The target is a Rab-GAP TBC domain-containing protein from Eumetazoa.

Target sequence: MIRNIEADSFWCMSKLLDGIQDNYTFAQPGIQNKVKALEELVSRIDEDIHGHFKKYEVEYLQFAFRWMNNLLMRELPLRCTIRLWDTYQVEPTEGFSHFHLYVCAAFLIEWRKEILSMVDFQGLLMLLQNLPTIHWGNEEVGLLLAEAYRLKYMFADAPNHYKR

Starting minibinder: SEPRRFYRDLESLFSRLLRRIKNSDLSPEEKIQEMIRAMSAFTDRVLPILMEADDEDKERILREYFRARRKFFRLLKRFLKQFL

This is the structural model for those sequences.
């Protein structure tokens, strides 16, 4: 017998997966373009982080493929992931794919100190694949989302320079 | 092709894993977390292959990966309905 709490959790996950599965723009052609867009955005927001990745030869694809493909579900506690995805369902202007770009950038910036402290390829990559979010709750997700909105406001209205 | 056959074998393994999770004594939250882990394992298996491929092969691998991923998501969604 399925309890009401268990059924609610599975129903919520099923609804979120429907959105992900049917949205080609996020999970399908152009994922390499989305990862490149993240790289270009981070290079504008925080040249120290970007320069650090280049110095130690970390490619954005090595960590961001999972972030883009799975919408941070592996990187966040389940409660945080649900809160994030609920926000994505109500994003009004361009769908959640565009906003997720800024969420990923804000996520990197959250860990700026830790990222810059890693001074070899293996340590840096291991950190990026295991960012320490186990204790995150609603407050941390709220701050992440607020920062993502600020970055979107600041950088989405500026000329897109990837053609430069 | 070899990548397409590889992903078909993973579908069978994924389906058996989901049935094991459903029939387990895990709490609802633990079941969801194990389903997320199983789903993301498919992503983790393709990344090394992708990083070693040249640009032409990357696009082919991604097309095959997303085709297989679509099938996995349909299977997972059908499986989740059995709890509802």
């Amino acid at each position: 017998m399925i309890r009401n709490i268990e059924a609610d959790s599975f129903w919520c996950m099923s609804k979120l997966l429907d959105g992900i599965q049917d949205n080609y723009t996020f999970a399908q052609p152009g994922i390499q373009n989305k990862v490149k867009a993240l790289e270009e955005l981070v290079s504008r927001i925080d040249e120290d982080i970007h320069g650090h990745f280049k110095k130690y030869e970390v490619e954005y694809l090595q960590f961001a493929f999972r972030w883009m493909n799975n919408l941070l579900m592996r990187e966040l506690p389940l409660r945080c992931t649900i809160r994030l995805w609920d926000t994505y369902q109500v994003e009004p202007t361009e769908g959640f794919s565009h906003f997720h770009l800024y969420v990923c950038a804000a996520f990197l910036i959250e860990w700026r100190k830790e990222i810059l402290s890693m001074v070899d390829f293996q340590g840096l990559l291991m950190l990026l694949q295991n960012l320490p979010t186990i204790h995150w709750g609603n407050e941390e997700v709220g701050l992440l989302l607020a920062e993502a909105y600020r970055l979107k406001y600041m950088f989405a209205d500026a000329p897109n320079h990837y053609k430069r | 092709s070899e990548p397409r056959r590889f992903y078909r074998d993973l579908e069978s393994l994924f389906s058996r894993l989901l049935r094991r999770i459903k029939n387990s004594d895990l709490s609802p939250e633990e079941k969801i977390q194990e389903m997320i882990r199983a789903m993301s394992a498919f992503t983790d298996r393709v990344l090394p292959i992708l990083m070693e491929a040249d640009d032409e092969d990357k696009e082919r691998i991604l097309r095959e990966y997303f085709r297989a991923r679509r099938k996995f998501f349909r299977l997972l969604k059908r499986f989740l309905k059995q709890f509802l």

All structures here are predicted, and each effect on binding is a computed judgment of the modelled interface, not a measurement.

## Step 1: I32M, Q33F, R69S

In the binder's second helix, Ile32 packs against target Ser9, Phe10, Met13 and Leu78, while Gln33 grazes Leu78. Arg69, in the third helix, hydrogen-bonds to target Asn69.

Predicted binding is essentially unchanged, so the starting design remains the template for further substitutions. Met32 keeps target Phe10 and Met13, Phe33 reaches Ile5 and Leu78, and Ser69 meets Tyr24. Gains and losses may cancel.

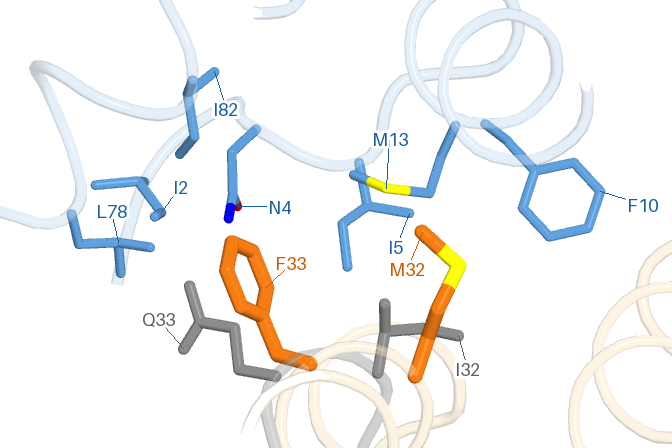
I32M and Q33F near target Phe10, Met13 and Leu78, with the old binder overlaid on the new pose (old side chains gray, new orange, target residues blue). These views use one predicted model apiece and draw its polar contacts as dashes; some don't hold up in repeat predictions, and the text doesn't count them.

## Step 2: D44W

Binder Asp44, in helix 2, forms salt bridges with target Arg66 and Arg74.

The modelled interface deteriorates sharply, leaving no reliable pose. A bulky, neutral indole probably cannot replace a carboxylate between positive charges.

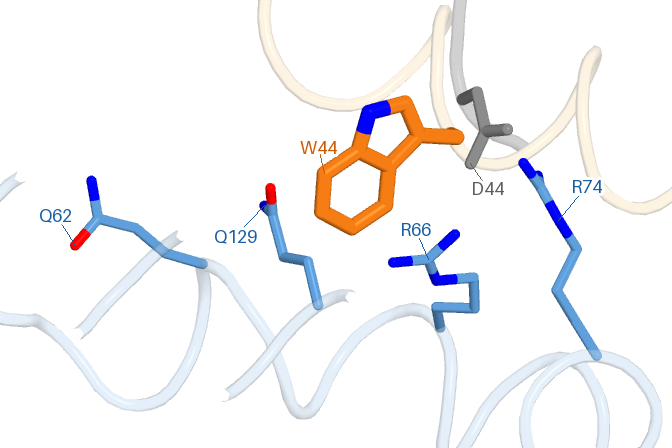
D44W overlaid on the earlier pose, beside target Arg66 and Arg74.

## Step 3: F66Y, L84I

Binder Phe66, in helix 3, rests on target Gln28 and Ile31. The terminal Leu84 touches target Ala7, Phe10 and Trp11.

Predicted binding is much stronger, and this becomes the template. Tyr66 packs against target Tyr24 and hydrogen-bonds to Asn69, while Ile84 keeps Phe10 and Trp11. The added hydroxyl is a plausible cause, though neither substitution is tested alone.

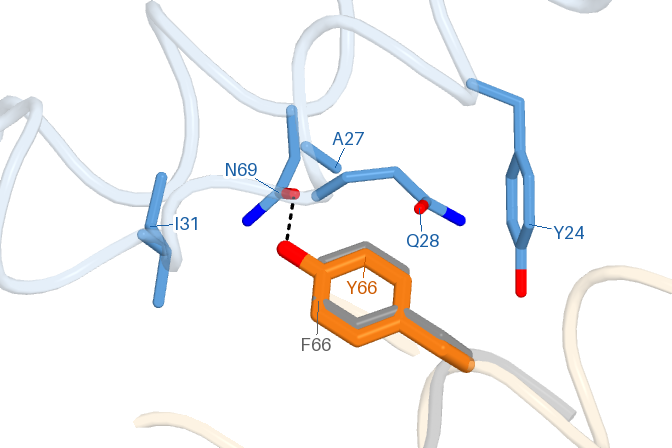
F66Y among target Tyr24, Gln28, Ile31 and Asn69.

## Step 4: T43I

Binder Thr43, in helix 2, sits against target Phe65 and Arg66 and hydrogen-bonds to Asn70.

Predicted binding is far weaker, and the model cannot place the binder with confidence. Isoleucine is larger and has no hydroxyl, so it likely crowds the site while depriving target Asn70 of a partner.

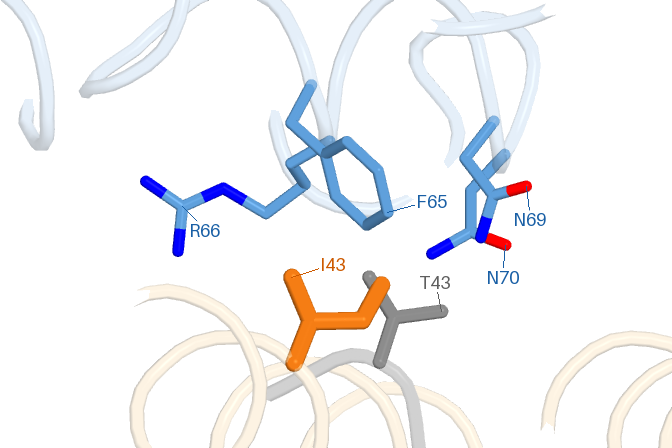
T43I beside target Phe65, Arg66 and Asn70.

## Step 5: M35Y, M39W, Y66V

In helix 2, binder Met35 contacts target Phe10, and Met39 contacts Leu17 and Met73. Binder Tyr66 engages target Tyr24 and Asn69.

The modelled interface deteriorates badly. Tyr35 finds no stable partner, Trp39 hydrogen-bonds to target Asn70 instead, and Val66 only brushes Thr25 and Gln28. Each gives up its earlier packing, so any could be responsible.

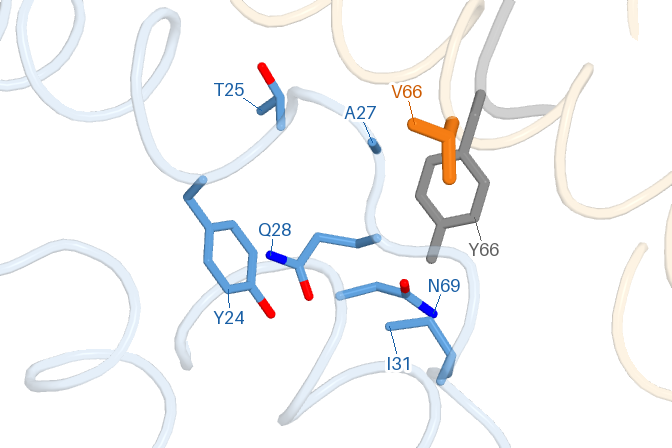
Y66V near target Tyr24, Thr25, Gln28 and Asn69.

## Step 6: Y65R, R69I, R70E

Along helix 3, binder Tyr65 packs against target Phe65, Arg69 hydrogen-bonds to target Asn69, and Arg70 skims target Tyr24.

The result is far weaker predicted binding, with no dependable pose. Trading an aromatic ring for a charge beside target Phe65 may be costly, but the substitutions cannot be separated.

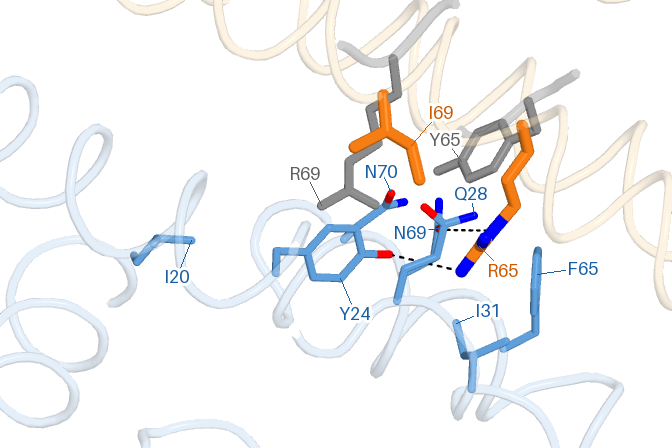
R69I and Y65R near target Tyr24, Phe65 and Asn69.

## Step 7: R37D, R70L

Binder Arg37, in helix 2, has no persistent target contact, and binder Arg70 only just reaches target Tyr24.

Predicted binding is weaker. Asp37 stays unengaged and Leu70 meets target Thr25, while binder Met39 and Lys77 lose target Leu17. That lost packing may matter, as may removing positive charge from the binder.

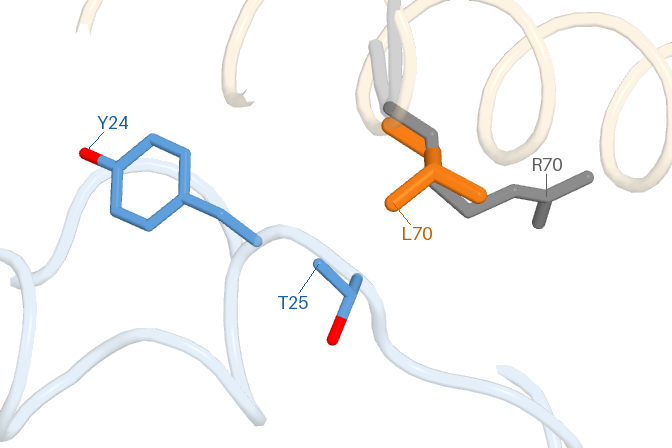
R70L beside target Tyr24 and Thr25.

## Step 8: I32V, L62I

Binder Ile32 lies against target Ser9, Phe10, Met13 and Leu78. Binder Leu62, in helix 3, touches target Ile31, Gln32 and Phe65.

The modelled interface holds steady, and the template stays. Val32 retains the same partners, while Ile62 loses only target Phe65. Both sites seem to tolerate a similar hydrophobic side chain.

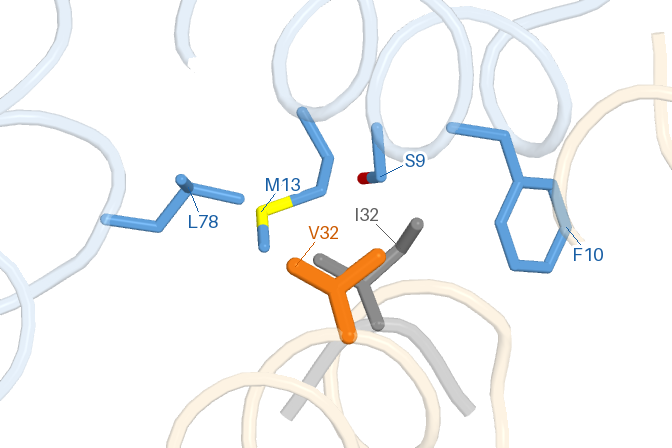
I32V against target Ser9, Phe10, Met13 and Leu78.

## Step 9: R37Q, M39E

Binder Arg37 makes no lasting contact, whereas Met39 packs against target Leu17 and Met73.

The modelled interface deteriorates. Gln37 remains free, Glu39 hardly reaches target Asn70, and binder Thr43 loses its hydrogen bond there. A carboxylate probably suits this greasy patch poorly, though both weaker variants in steps 7 and 9 also lack Arg37.

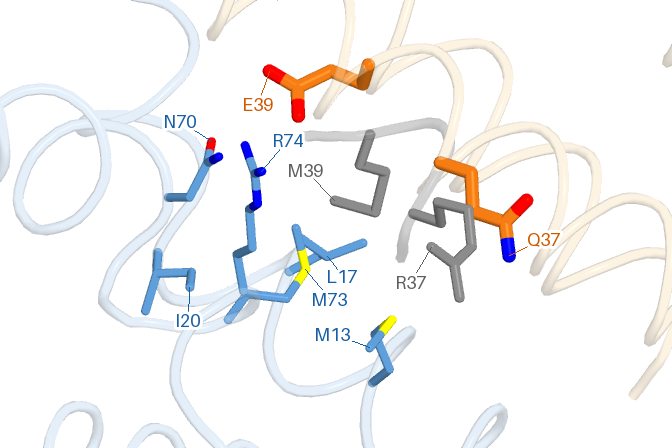
M39E and R37Q, with target Leu17, Asn70 and Met73.

## Step 10: Y65A

Binder Tyr65 lays its ring against target Phe65.

Predicted binding becomes much weaker. Ala65 makes no consistent target contact, and binder Met39 also leaves target Leu17. This lone substitution suggests that the ring helps seat the binder, which would also fit step 6.

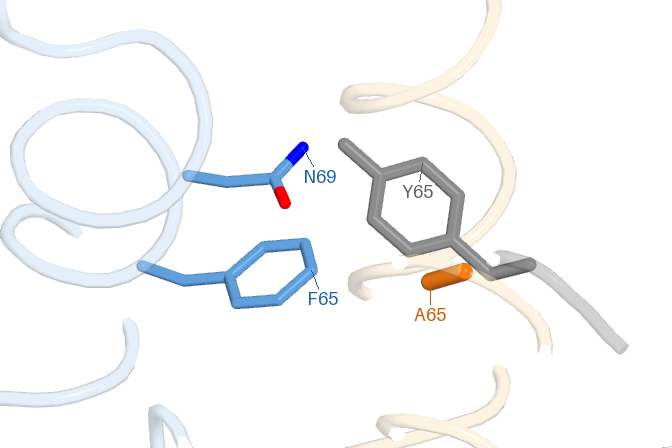
Y65A opposite target Phe65 and Asn69.

## Step 11: R69L

Binder Arg69 packs against target Asn69 and hydrogen-bonds to it, including to its backbone.

The modelled interface improves greatly, giving a new template. Leu69 packs against target Tyr24 and Asn69, and the pose shifts: binder Thr43, Asp44 and Tyr65 gain packing on target Asn70, Arg66 and Asn69, respectively. Accommodating a long, charged side chain may have cost more than its hydrogen bonds repaid.

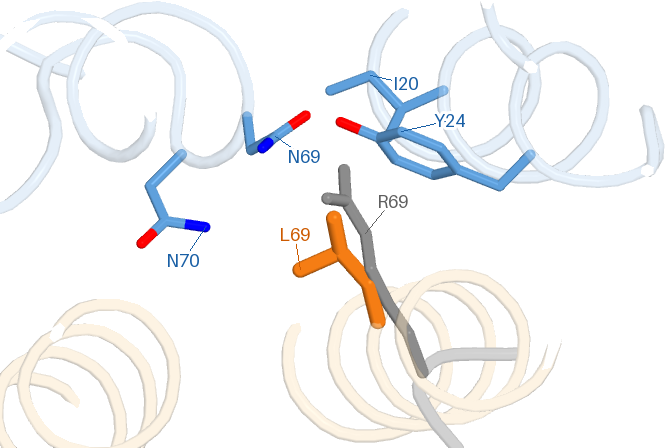
R69L near target Ile20, Tyr24 and Asn69.

## Step 12: L69A

Binder Leu69 now touches target Tyr24 and Asn69.

Predicted binding barely moves, and the template keeps leucine. Ala69 retains only target Tyr24, so step 11 probably owes more to removing arginine than to leucine's packing. Serine and isoleucine brought no gain here earlier, but accompanying substitutions may have masked one.

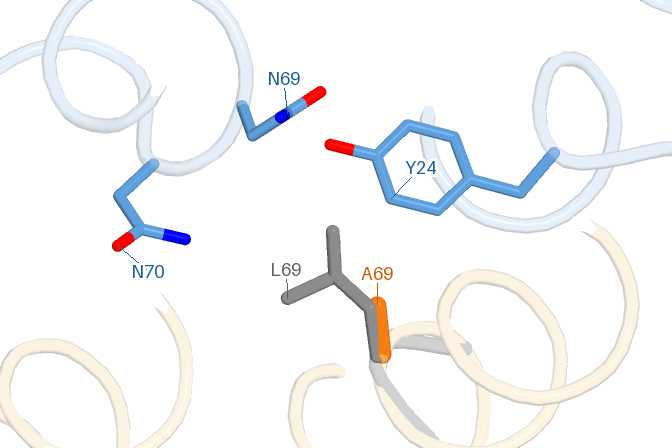
L69A beside target Tyr24 and Asn69.

## Step 13: S40A, K77L, F83Y

Binder Ser40, in helix 2, contacts target Arg74. In helix 3, Lys77 touches target Leu17 and forms a salt bridge with Asp18, while Phe83 meets target Ile2.

Predicted binding is stronger, and all three are carried forward. Ala40 keeps target Arg74, Leu77 packs against Met13 and Leu17, and Tyr83 grazes Leu78. Better hydrophobic packing plausibly outweighs the lost salt bridge, although no variant isolates K77L.

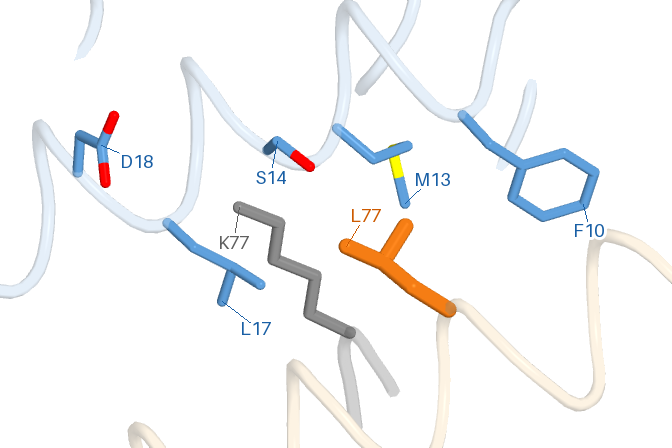
K77L near target Met13, Leu17 and Asp18.

## Step 14: Y65N, Y66M

Binder Tyr65 now packs against target Asn69 and hydrogen-bonds to Asn70. Binder Tyr66 contacts target Tyr24 and hydrogen-bonds to Asn69.

The modelled interface suffers a large setback. Asn65 hydrogen-bonds to target Asn69, and Met66 touches Tyr24 and Thr25. These contacts apparently cannot replace the rings, which combine broad packing surfaces with polar tips.

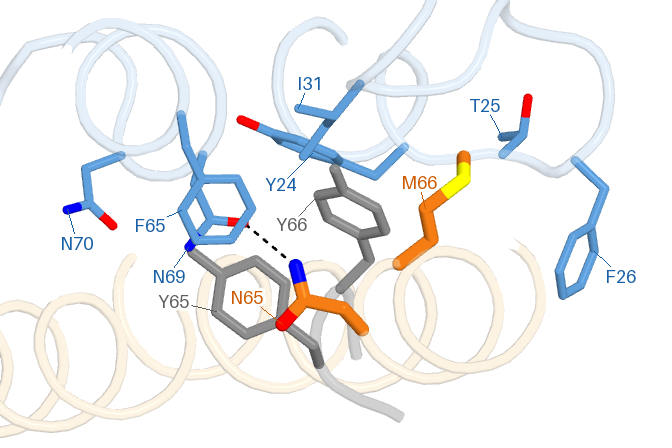
Y66M and Y65N near target Tyr24, Asn69 and Asn70.

## Step 15: E59R

Binder Glu59, in helix 3, has no regular partner on the target.

Reversing its charge leaves predicted binding about level, and the template stands. Arg59 finds no partner either, suggesting that this position lies outside the working interface.

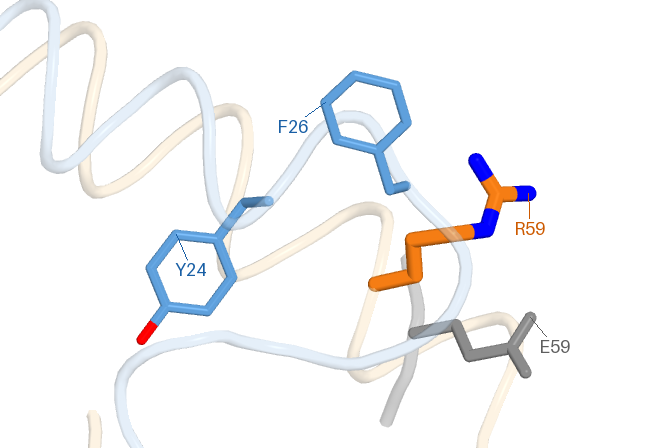
E59R, with target Tyr24 and Phe26.

## Step 16: E29K

Binder Glu29, early in helix 2, lightly brushes target Leu78.

The modelled interface is neither better nor worse, so the substitution is left behind. Lys29 makes the same glancing contact, and charge seems unimportant at this edge.

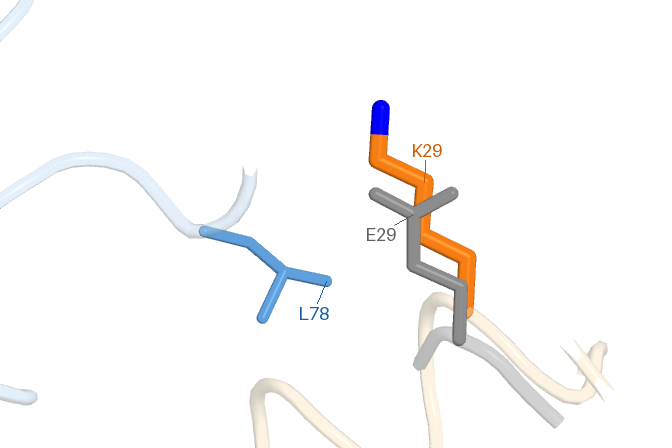
E29K near target Leu78.

## Step 17: V46I, Y66I, L76M

Binder Val46, in helix 2, packs against target Phe65. In helix 3, Tyr66 engages target Tyr24 and Asn69, and Leu76 rests on Trp85.

Predicted binding weakens. Ile46 and Met76 keep their partners, but Ile66 holds only target Tyr24. Losing the hydrogen bond to target Asn69 is the likeliest explanation, consistent with steps 5 and 14, though those also combine substitutions.

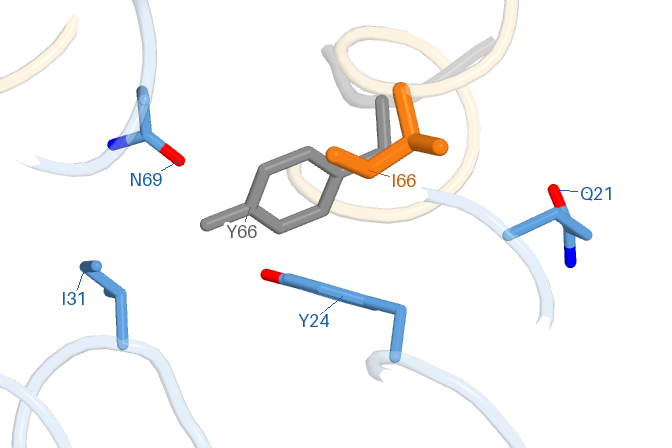
Y66I near target Tyr24, Ile31 and Asn69.

## Step 18: E59M, R74A, L80V

In helix 3, binder Glu59 is unengaged, Arg74 contacts target Leu17, and Leu80 skims target Met13, Leu78 and Ile82.

Predicted binding stays much the same, as does the template. Met59 grazes target Gln28, Ala74 loosens on Leu17, and Val80 packs against Met13 and Ile82. These small changes may offset one another.

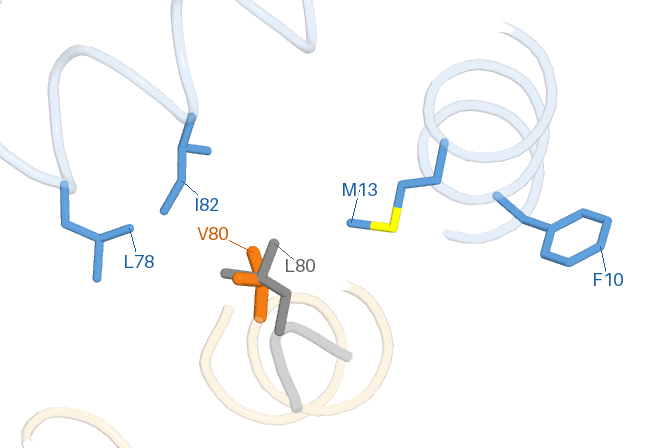
L80V near target Met13, Leu78 and Ile82.

## What the predictions favor

The best design comes from step 13 and carries S40A, F66Y, R69L, K77L, F83Y and L84I. Its modelled interface is confident, and predicted binding is much stronger than at the start.

Final sequence: SEPRRFYRDLESLFSRLLRRIKNSDLSPEEKIQEMIRAMAAFTDRVLPILMEADDEDKERILREYYRALRKFFRLLLRFLKQYI

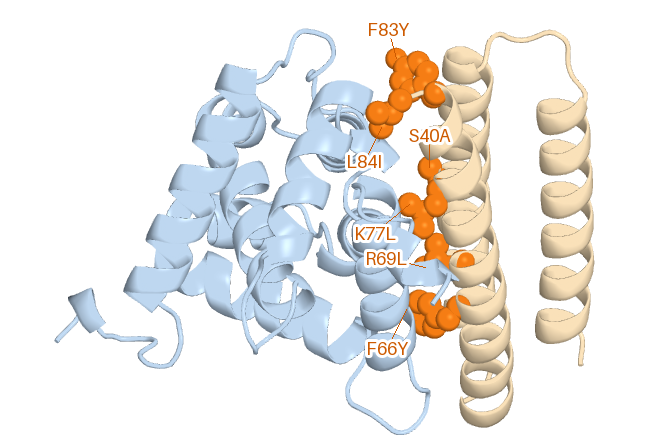
The final complex, with the target pale blue, the binder pale orange and side chains that differ from the start as orange spheres.

The predictions favor a binder whose second and third helices combine a few polar anchors with hydrophobic packing. Helix 2 needs a small hydroxyl-bearing residue, Thr43, for target Asn70, and an acidic Asp44 for target Arg66. Helix 3 does best with tyrosines at 65 and 66, against target Tyr24, Asn69 and Asn70. The evidence is direct for 65 and comes from combined substitutions for 66. Position 69 prefers leucine or alanine to arginine.

Around these, the models favor nonpolar side chains: binder Met39 on target Met73, Val46, Leu47 and Leu50 on target Phe65, Phe73 and Leu76 on target Trp85, and Leu77 on target Met13 and Leu17. Several are never varied, so their support is structural only. Binder positions 29 and 59 tolerate charge reversal.

The predictions argue against bulky hydrophobic replacements at 43 or 44, removing either tyrosine ring and, less certainly, putting a charge or a large ring at 39.